The target was the probable Fe(2+)-trafficking protein from Psittacicella.

Target sequence: MTRMVFCQYLNKEAPGLPAQFYPGEIGKRIFENISAEAWAIWLKKQTMLVNEHHYNLMNLEHRKILEQAMVDFLFNGKDVTVKGYVAPEKEEQEQEQGEGRFKAL

Starting nanobody binder, numbered sequentially along the chain: QVQLVESGGALVQPGGSLRLSCAASGFTEPILTMRWYRQAPGKEREWVAGMKVVNGETSYEDSVKGRFTISRDDARNTVYLQMNSLKPEDTAVYYCNVYTEENYWGQGTQVTVSS

All structures and changes in binding were computed predictions, not measurements.

## Step 1: L32F

Engineered into the starting design, L32F was predicted to loosen binding greatly. Leu32, in the binder's CDR1, had grazed the target's Arg29, Phe75 and Asn76. The variant could not be placed reliably on the target, possibly because a rigid ring needed more room than this site offered.

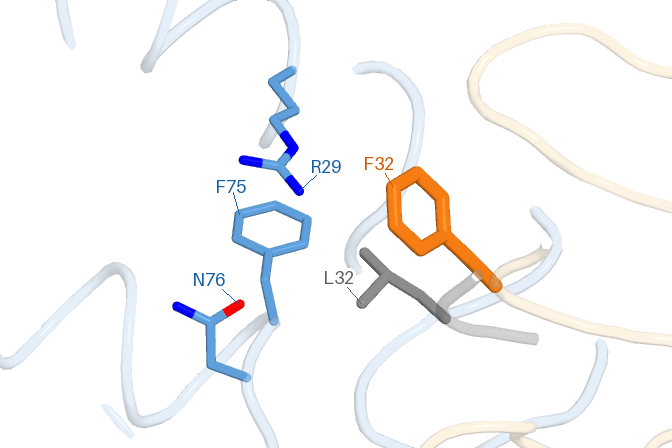
L32F beside the target's Arg29, Phe75 and Asn76, with the old side chain gray, the new one orange and target residues blue. Each close-up shows one of several predicted models, with close polar atoms joined by dashes; the text follows the consensus of the predictions, so the two can differ.

## Step 2: E101V

Carrying E101V, the binder formed a predicted interaction that roughly matched that of the working design, still the starting sequence. Glu101 in CDR3 had rested against the target's Arg29 and formed a salt bridge with it, whereas valine only brushed it. The pose shifted, and the binder's Arg72 met the target's Phe102, perhaps offsetting the lost charge pair. The edit was not kept.

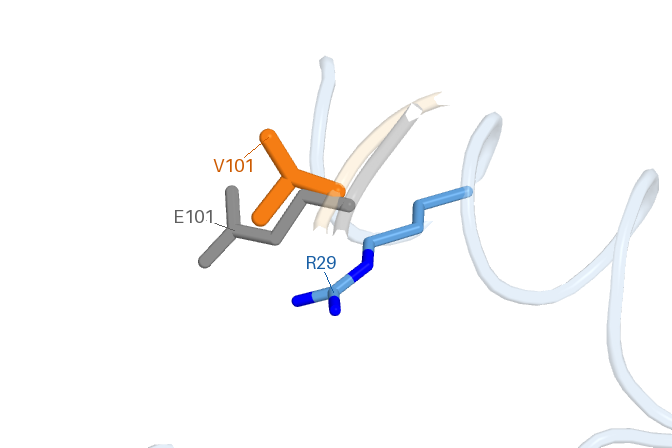
E101V beside the target's Arg29.

## Step 3: S59K

Under S59K, predicted binding was worse. Ser59 in CDR2 had sat against the target's Asn11, hydrogen-bonding to both its backbone and its side chain. With lysine, the binder's placement became uncertain. A long, charged side chain probably could not reproduce the close-range bonds of a small hydroxyl.

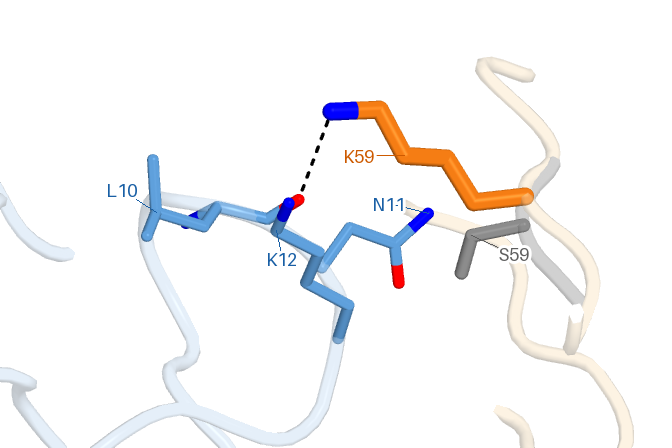
S59K with the target's Leu10, Asn11 and Lys12.

## Step 4: M51N

The complex bearing M51N was predicted to be tighter than that of the working design. This CDR2 position made only marginal contact with the target's Asn11, whether as methionine or as the smaller, polar asparagine. The pose shifted, and the binder's Lys52 stopped leaning on the target's Tyr9. These contacts did not explain the gain. M51N was carried forward.

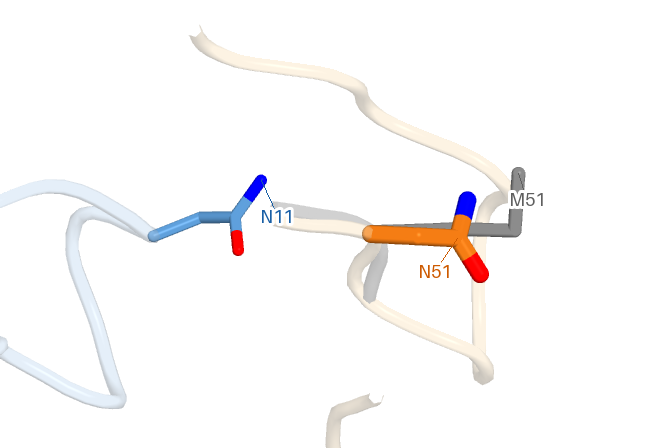
M51N near the target's Asn11.

## Step 5: Y99L

The predicted outcome of Y99L was a large loss of binding. Tyr99 in CDR3 had lain against the target's Gln8 and Asn33 and hydrogen-bonded to its Arg29. The leucine variant had no dependable binding position, which suggested that the broad ring, its hydroxyl or both were needed among these polar residues.

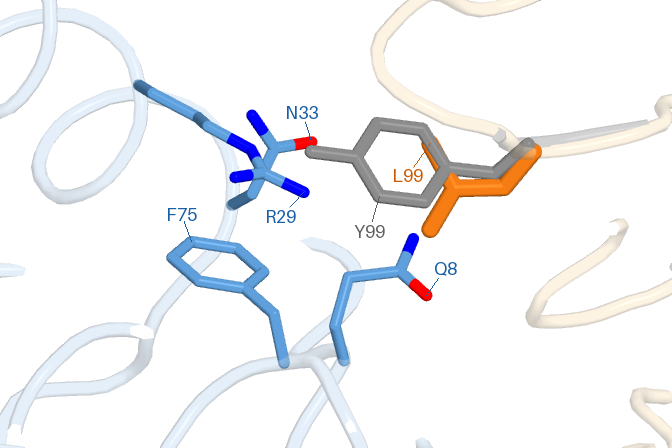
Y99L laid onto the earlier design's pose, with the target's Gln8, Arg29, Asn33 and Phe75.

## Step 6: E101V

Judged against the working design, which now held M51N, E101V conferred improved predicted binding. In this background, Glu101 lay against the target's Arg29 without a salt bridge, and valine kept that contact. Unlike in step 2, there was no charge pair to lose, and a nonpolar side chain may have suited the hydrocarbon stretch of the arginine. The working design became M51N/E101V.

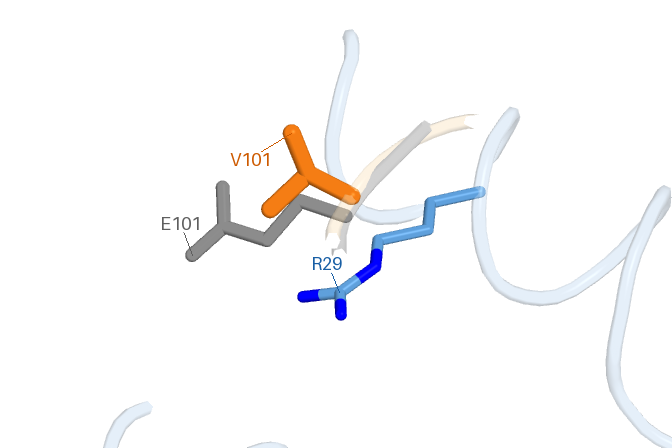
E101V with the target's Arg29.

## Step 7: S59F

Introduced into the working design, S59F was expected to weaken binding sharply. Phenylalanine removed the hydroxyl through which the binder's Ser59 had bonded to the target's Asn11, and no credible arrangement of the complex emerged. As with lysine, the replacement was probably too large for this close polar contact.

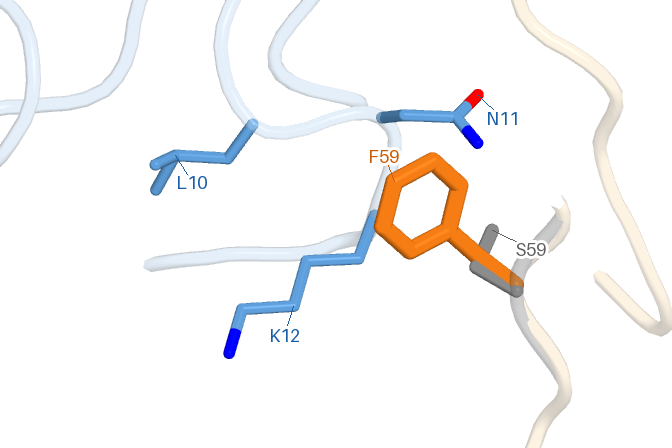
S59F laid onto the earlier design's pose, with the target's Leu10, Asn11 and Lys12.

## Step 8: L32Y

With L32Y, the binder's modelled interaction was far weaker than that of the working design. The light contacts of Leu32 with the target's Arg29, Phe75 and Asn76 gave way to an unresolved binding mode. Tyrosine fared like phenylalanine despite its hydroxyl, pointing to aromatic bulk as the likely problem.

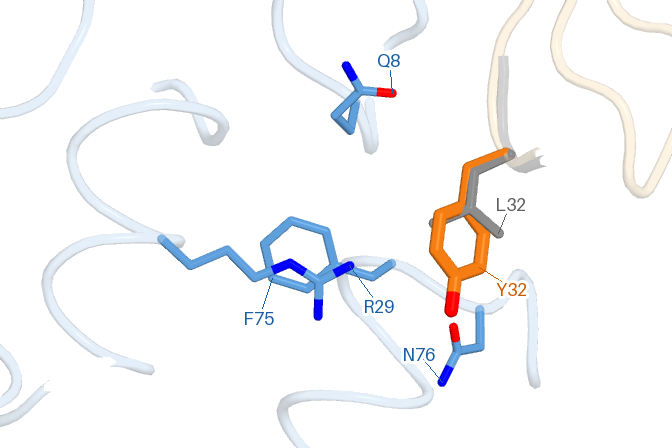
L32Y laid onto the earlier design's pose, with the target's Gln8, Arg29, Phe75 and Asn76.

## Step 9: S59Y

Under S59Y, computed binding was much worse, and the binder again could not be positioned with confidence. Tyrosine offered a hydroxyl, but much farther from the backbone than that of Ser59. The bonds to the target's Asn11 therefore seemed to require a short side chain as well as a polar group.

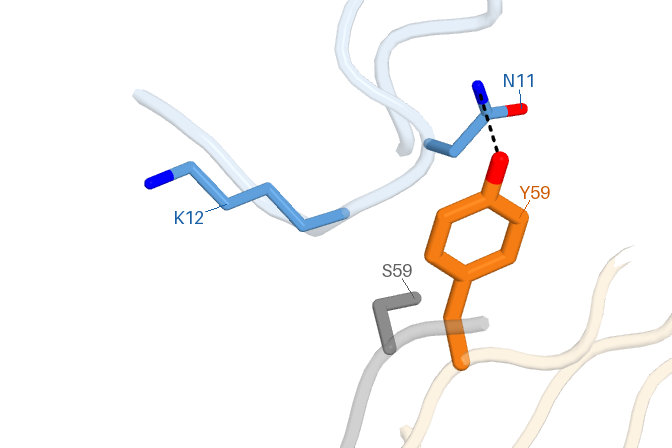
S59Y with the target's Asn11 and Lys12.

## Step 10: T33Y

The complex bearing T33Y was predicted to be far looser than that of the working design. Thr33 in CDR1 had hydrogen-bonded to the target's Gln8, whereas tyrosine lay against Gln8 and Phe6 without that bond. In CDR2, Lys52 lost its bond to the backbone of the target's Tyr9 and its contact with Asn11, and Glu57 exchanged its backbone bond to Asn11 for a side-chain one. The ring apparently gained surface contact at the expense of the neighboring polar network.

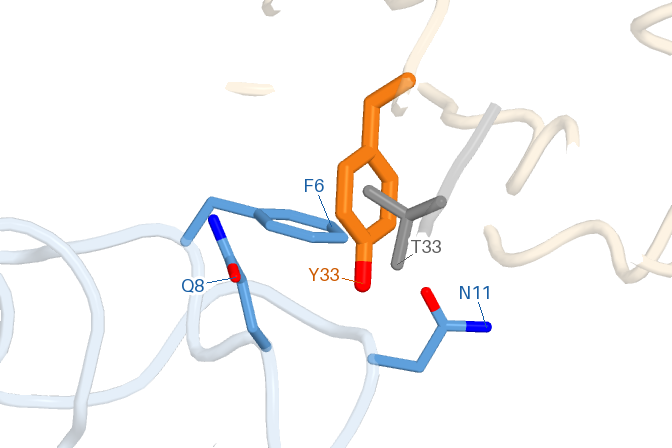
T33Y with the target's Phe6, Gln8 and Asn11.

## Step 11: G50N

G50N resulted in a large predicted loss of binding. Gly50 in CDR2 had only skimmed the target's Asn11, yet the asparagine variant found no well-defined position on the target. Glycine may have been needed to leave room for Asn11 or to allow the local backbone shape.

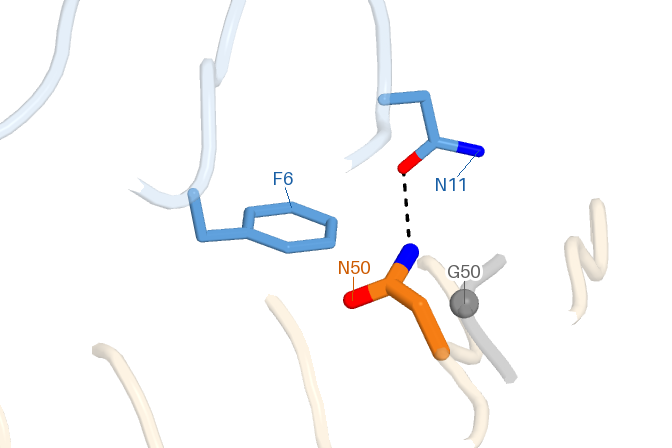
G50N with the target's Phe6 and Asn11.

## Step 12: T58I

Relative to the working design, T58I conferred greatly diminished predicted binding. Threonine and isoleucine at this CDR2 position both made only faint contact with the target's Asn11, and the binder's Val54 gained a contact with the target's Asn76. The contacts left the loss unexplained.

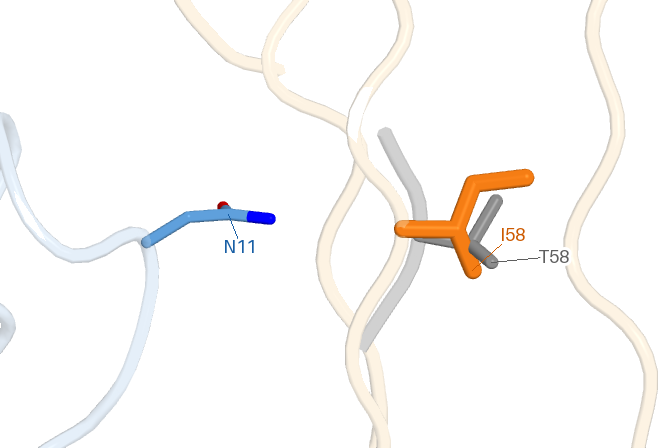
T58I near the target's Asn11, with the old binder laid onto the new pose.

## Step 13: Y99T

Built into the working design, Y99T was predicted to loosen binding severely. The binder's Tyr99 had rested on the target's Gln8 and Asn33, with hydrogen bonds to Arg29 and, in this design, Asn33. With threonine, the binding geometry was uncertain. Its hydroxyl probably sat too near the backbone to span the same site.

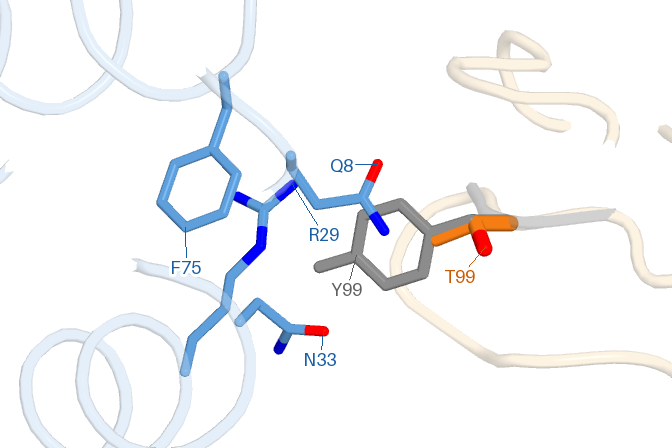
Y99T laid onto the earlier design's pose, with the target's Gln8, Arg29, Asn33 and Phe75.

## Step 14: L32I

Carrying L32I, the binder formed a stronger predicted interaction than the working design did. Where Leu32 had grazed the target's Arg29, Phe75 and Asn76, isoleucine settled against Phe75, and the binder's Thr33 gained contact with the target's Phe6. Branching closer to the backbone probably improved the hydrophobic fit without the bulk of the aromatic residues tried here. The working design became L32I/M51N/E101V.

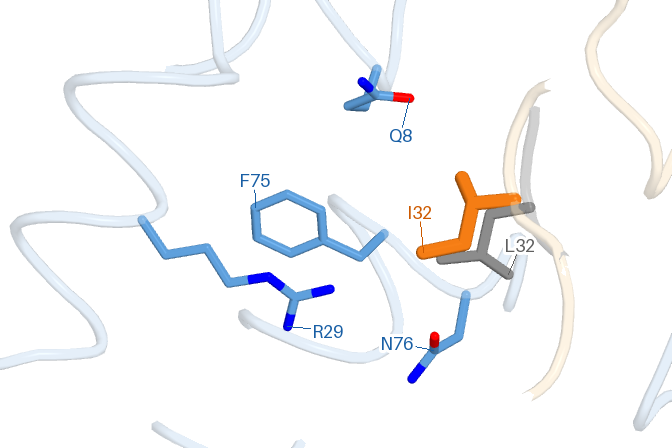
L32I with the target's Gln8, Arg29, Phe75 and Asn76, and the old binder laid onto the new pose.

## Step 15: Y99L

Under Y99L, predicted binding was far worse than that of the new working design. The binder's Tyr99 now contacted the target's Phe75 as well as Gln8 and Asn33, and still hydrogen-bonded to Arg29. Leucine again left the complex poorly defined. Taken with threonine, this suggested that neither hydrophobicity nor a hydroxyl alone could replace tyrosine.

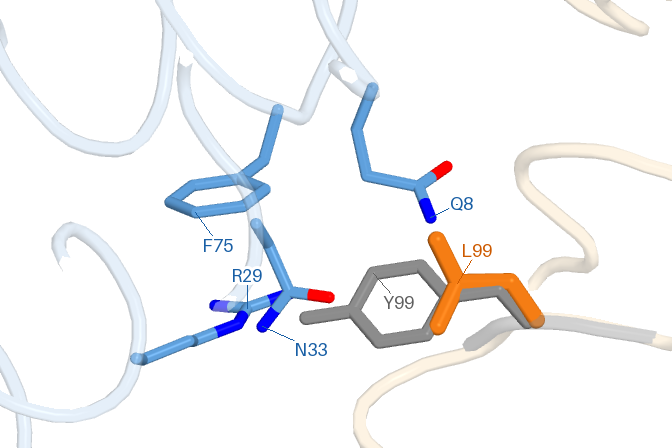
Y99L laid onto the earlier design's pose, with the target's Gln8, Arg29, Asn33 and Phe75.

## Step 16: K52Y

The complex bearing K52Y was expected to be much looser than that of the working design. Lys52 in CDR2 had lain along the target's Asn11 and hydrogen-bonded to the backbone of its Tyr9. The variant yielded no trustworthy placement, perhaps because a stiff ring could not follow the flexible lysine's path to that backbone.

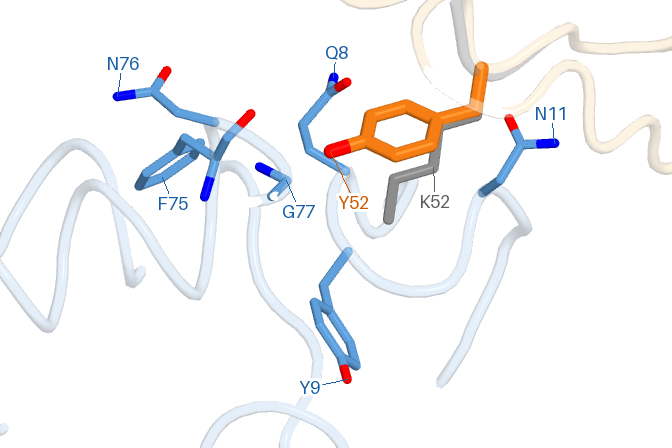
K52Y laid onto the earlier design's pose, with the target's Gln8, Tyr9, Asn11, Phe75, Asn76 and Gly77.

## Final design and interface preferences

The best design carried L32I/M51N/E101V. It was predicted to bind far better than the starting nanobody, with a confidently modelled interface.

Final sequence: QVQLVESGGALVQPGGSLRLSCAASGFTEPIITMRWYRQAPGKEREWVAGNKVVNGETSYEDSVKGRFTISRDDARNTVYLQMNSLKPEDTAVYYCNVYTVENYWGQGTQVTVSS

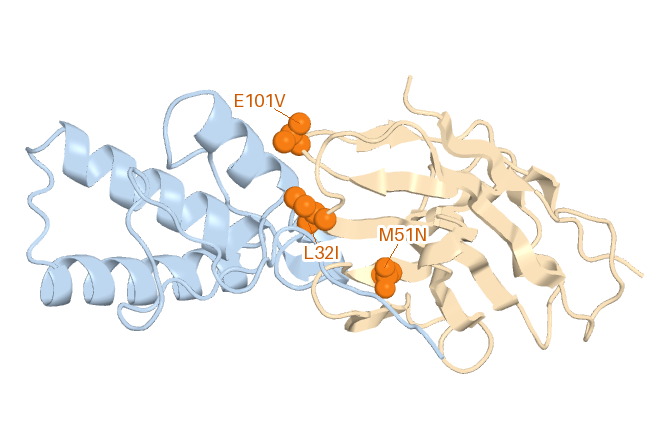
The final complex, with the target pale blue, the binder pale orange and side chains that differ from the start as orange spheres.

The predictions favored a close polar fit between CDR2 and the target strand holding Asn11. The binder's Ser59 hydrogen-bonded to Asn11, as did the backbones of Gly50 and Glu57, while Lys52 reached the backbone of the target's adjoining loop at Tyr9. This region appeared to need a small hydroxyl at binder position 59, glycine at 50 and a long, flexible donor at 52. Asparagine at 51 and threonine at 58 were preferred for reasons the contacts did not reveal. Nearby, the binder's Arg35 and framework Trp47 covered the target's Phe6, with Trp47 extending to Lys12 and Glu13, although neither was varied.

At the target's helical Arg29, Asn33 and Phe75, the predictions favored tyrosine at binder position 99, combining a broad ring with a far-reaching hydroxyl, and a compact aliphatic isoleucine at 32 against Phe75. Position 33 suited a small polar threonine bonded to the target's Gln8. Arg29 did not appear to require an acidic partner, as valine at binder position 101 was preferred once M51N was present. The changes to avoid were aromatic rings at binder positions 32, 33, 52 and 59, added bulk at 50 or 59, isoleucine at 58 and smaller replacements for Tyr99.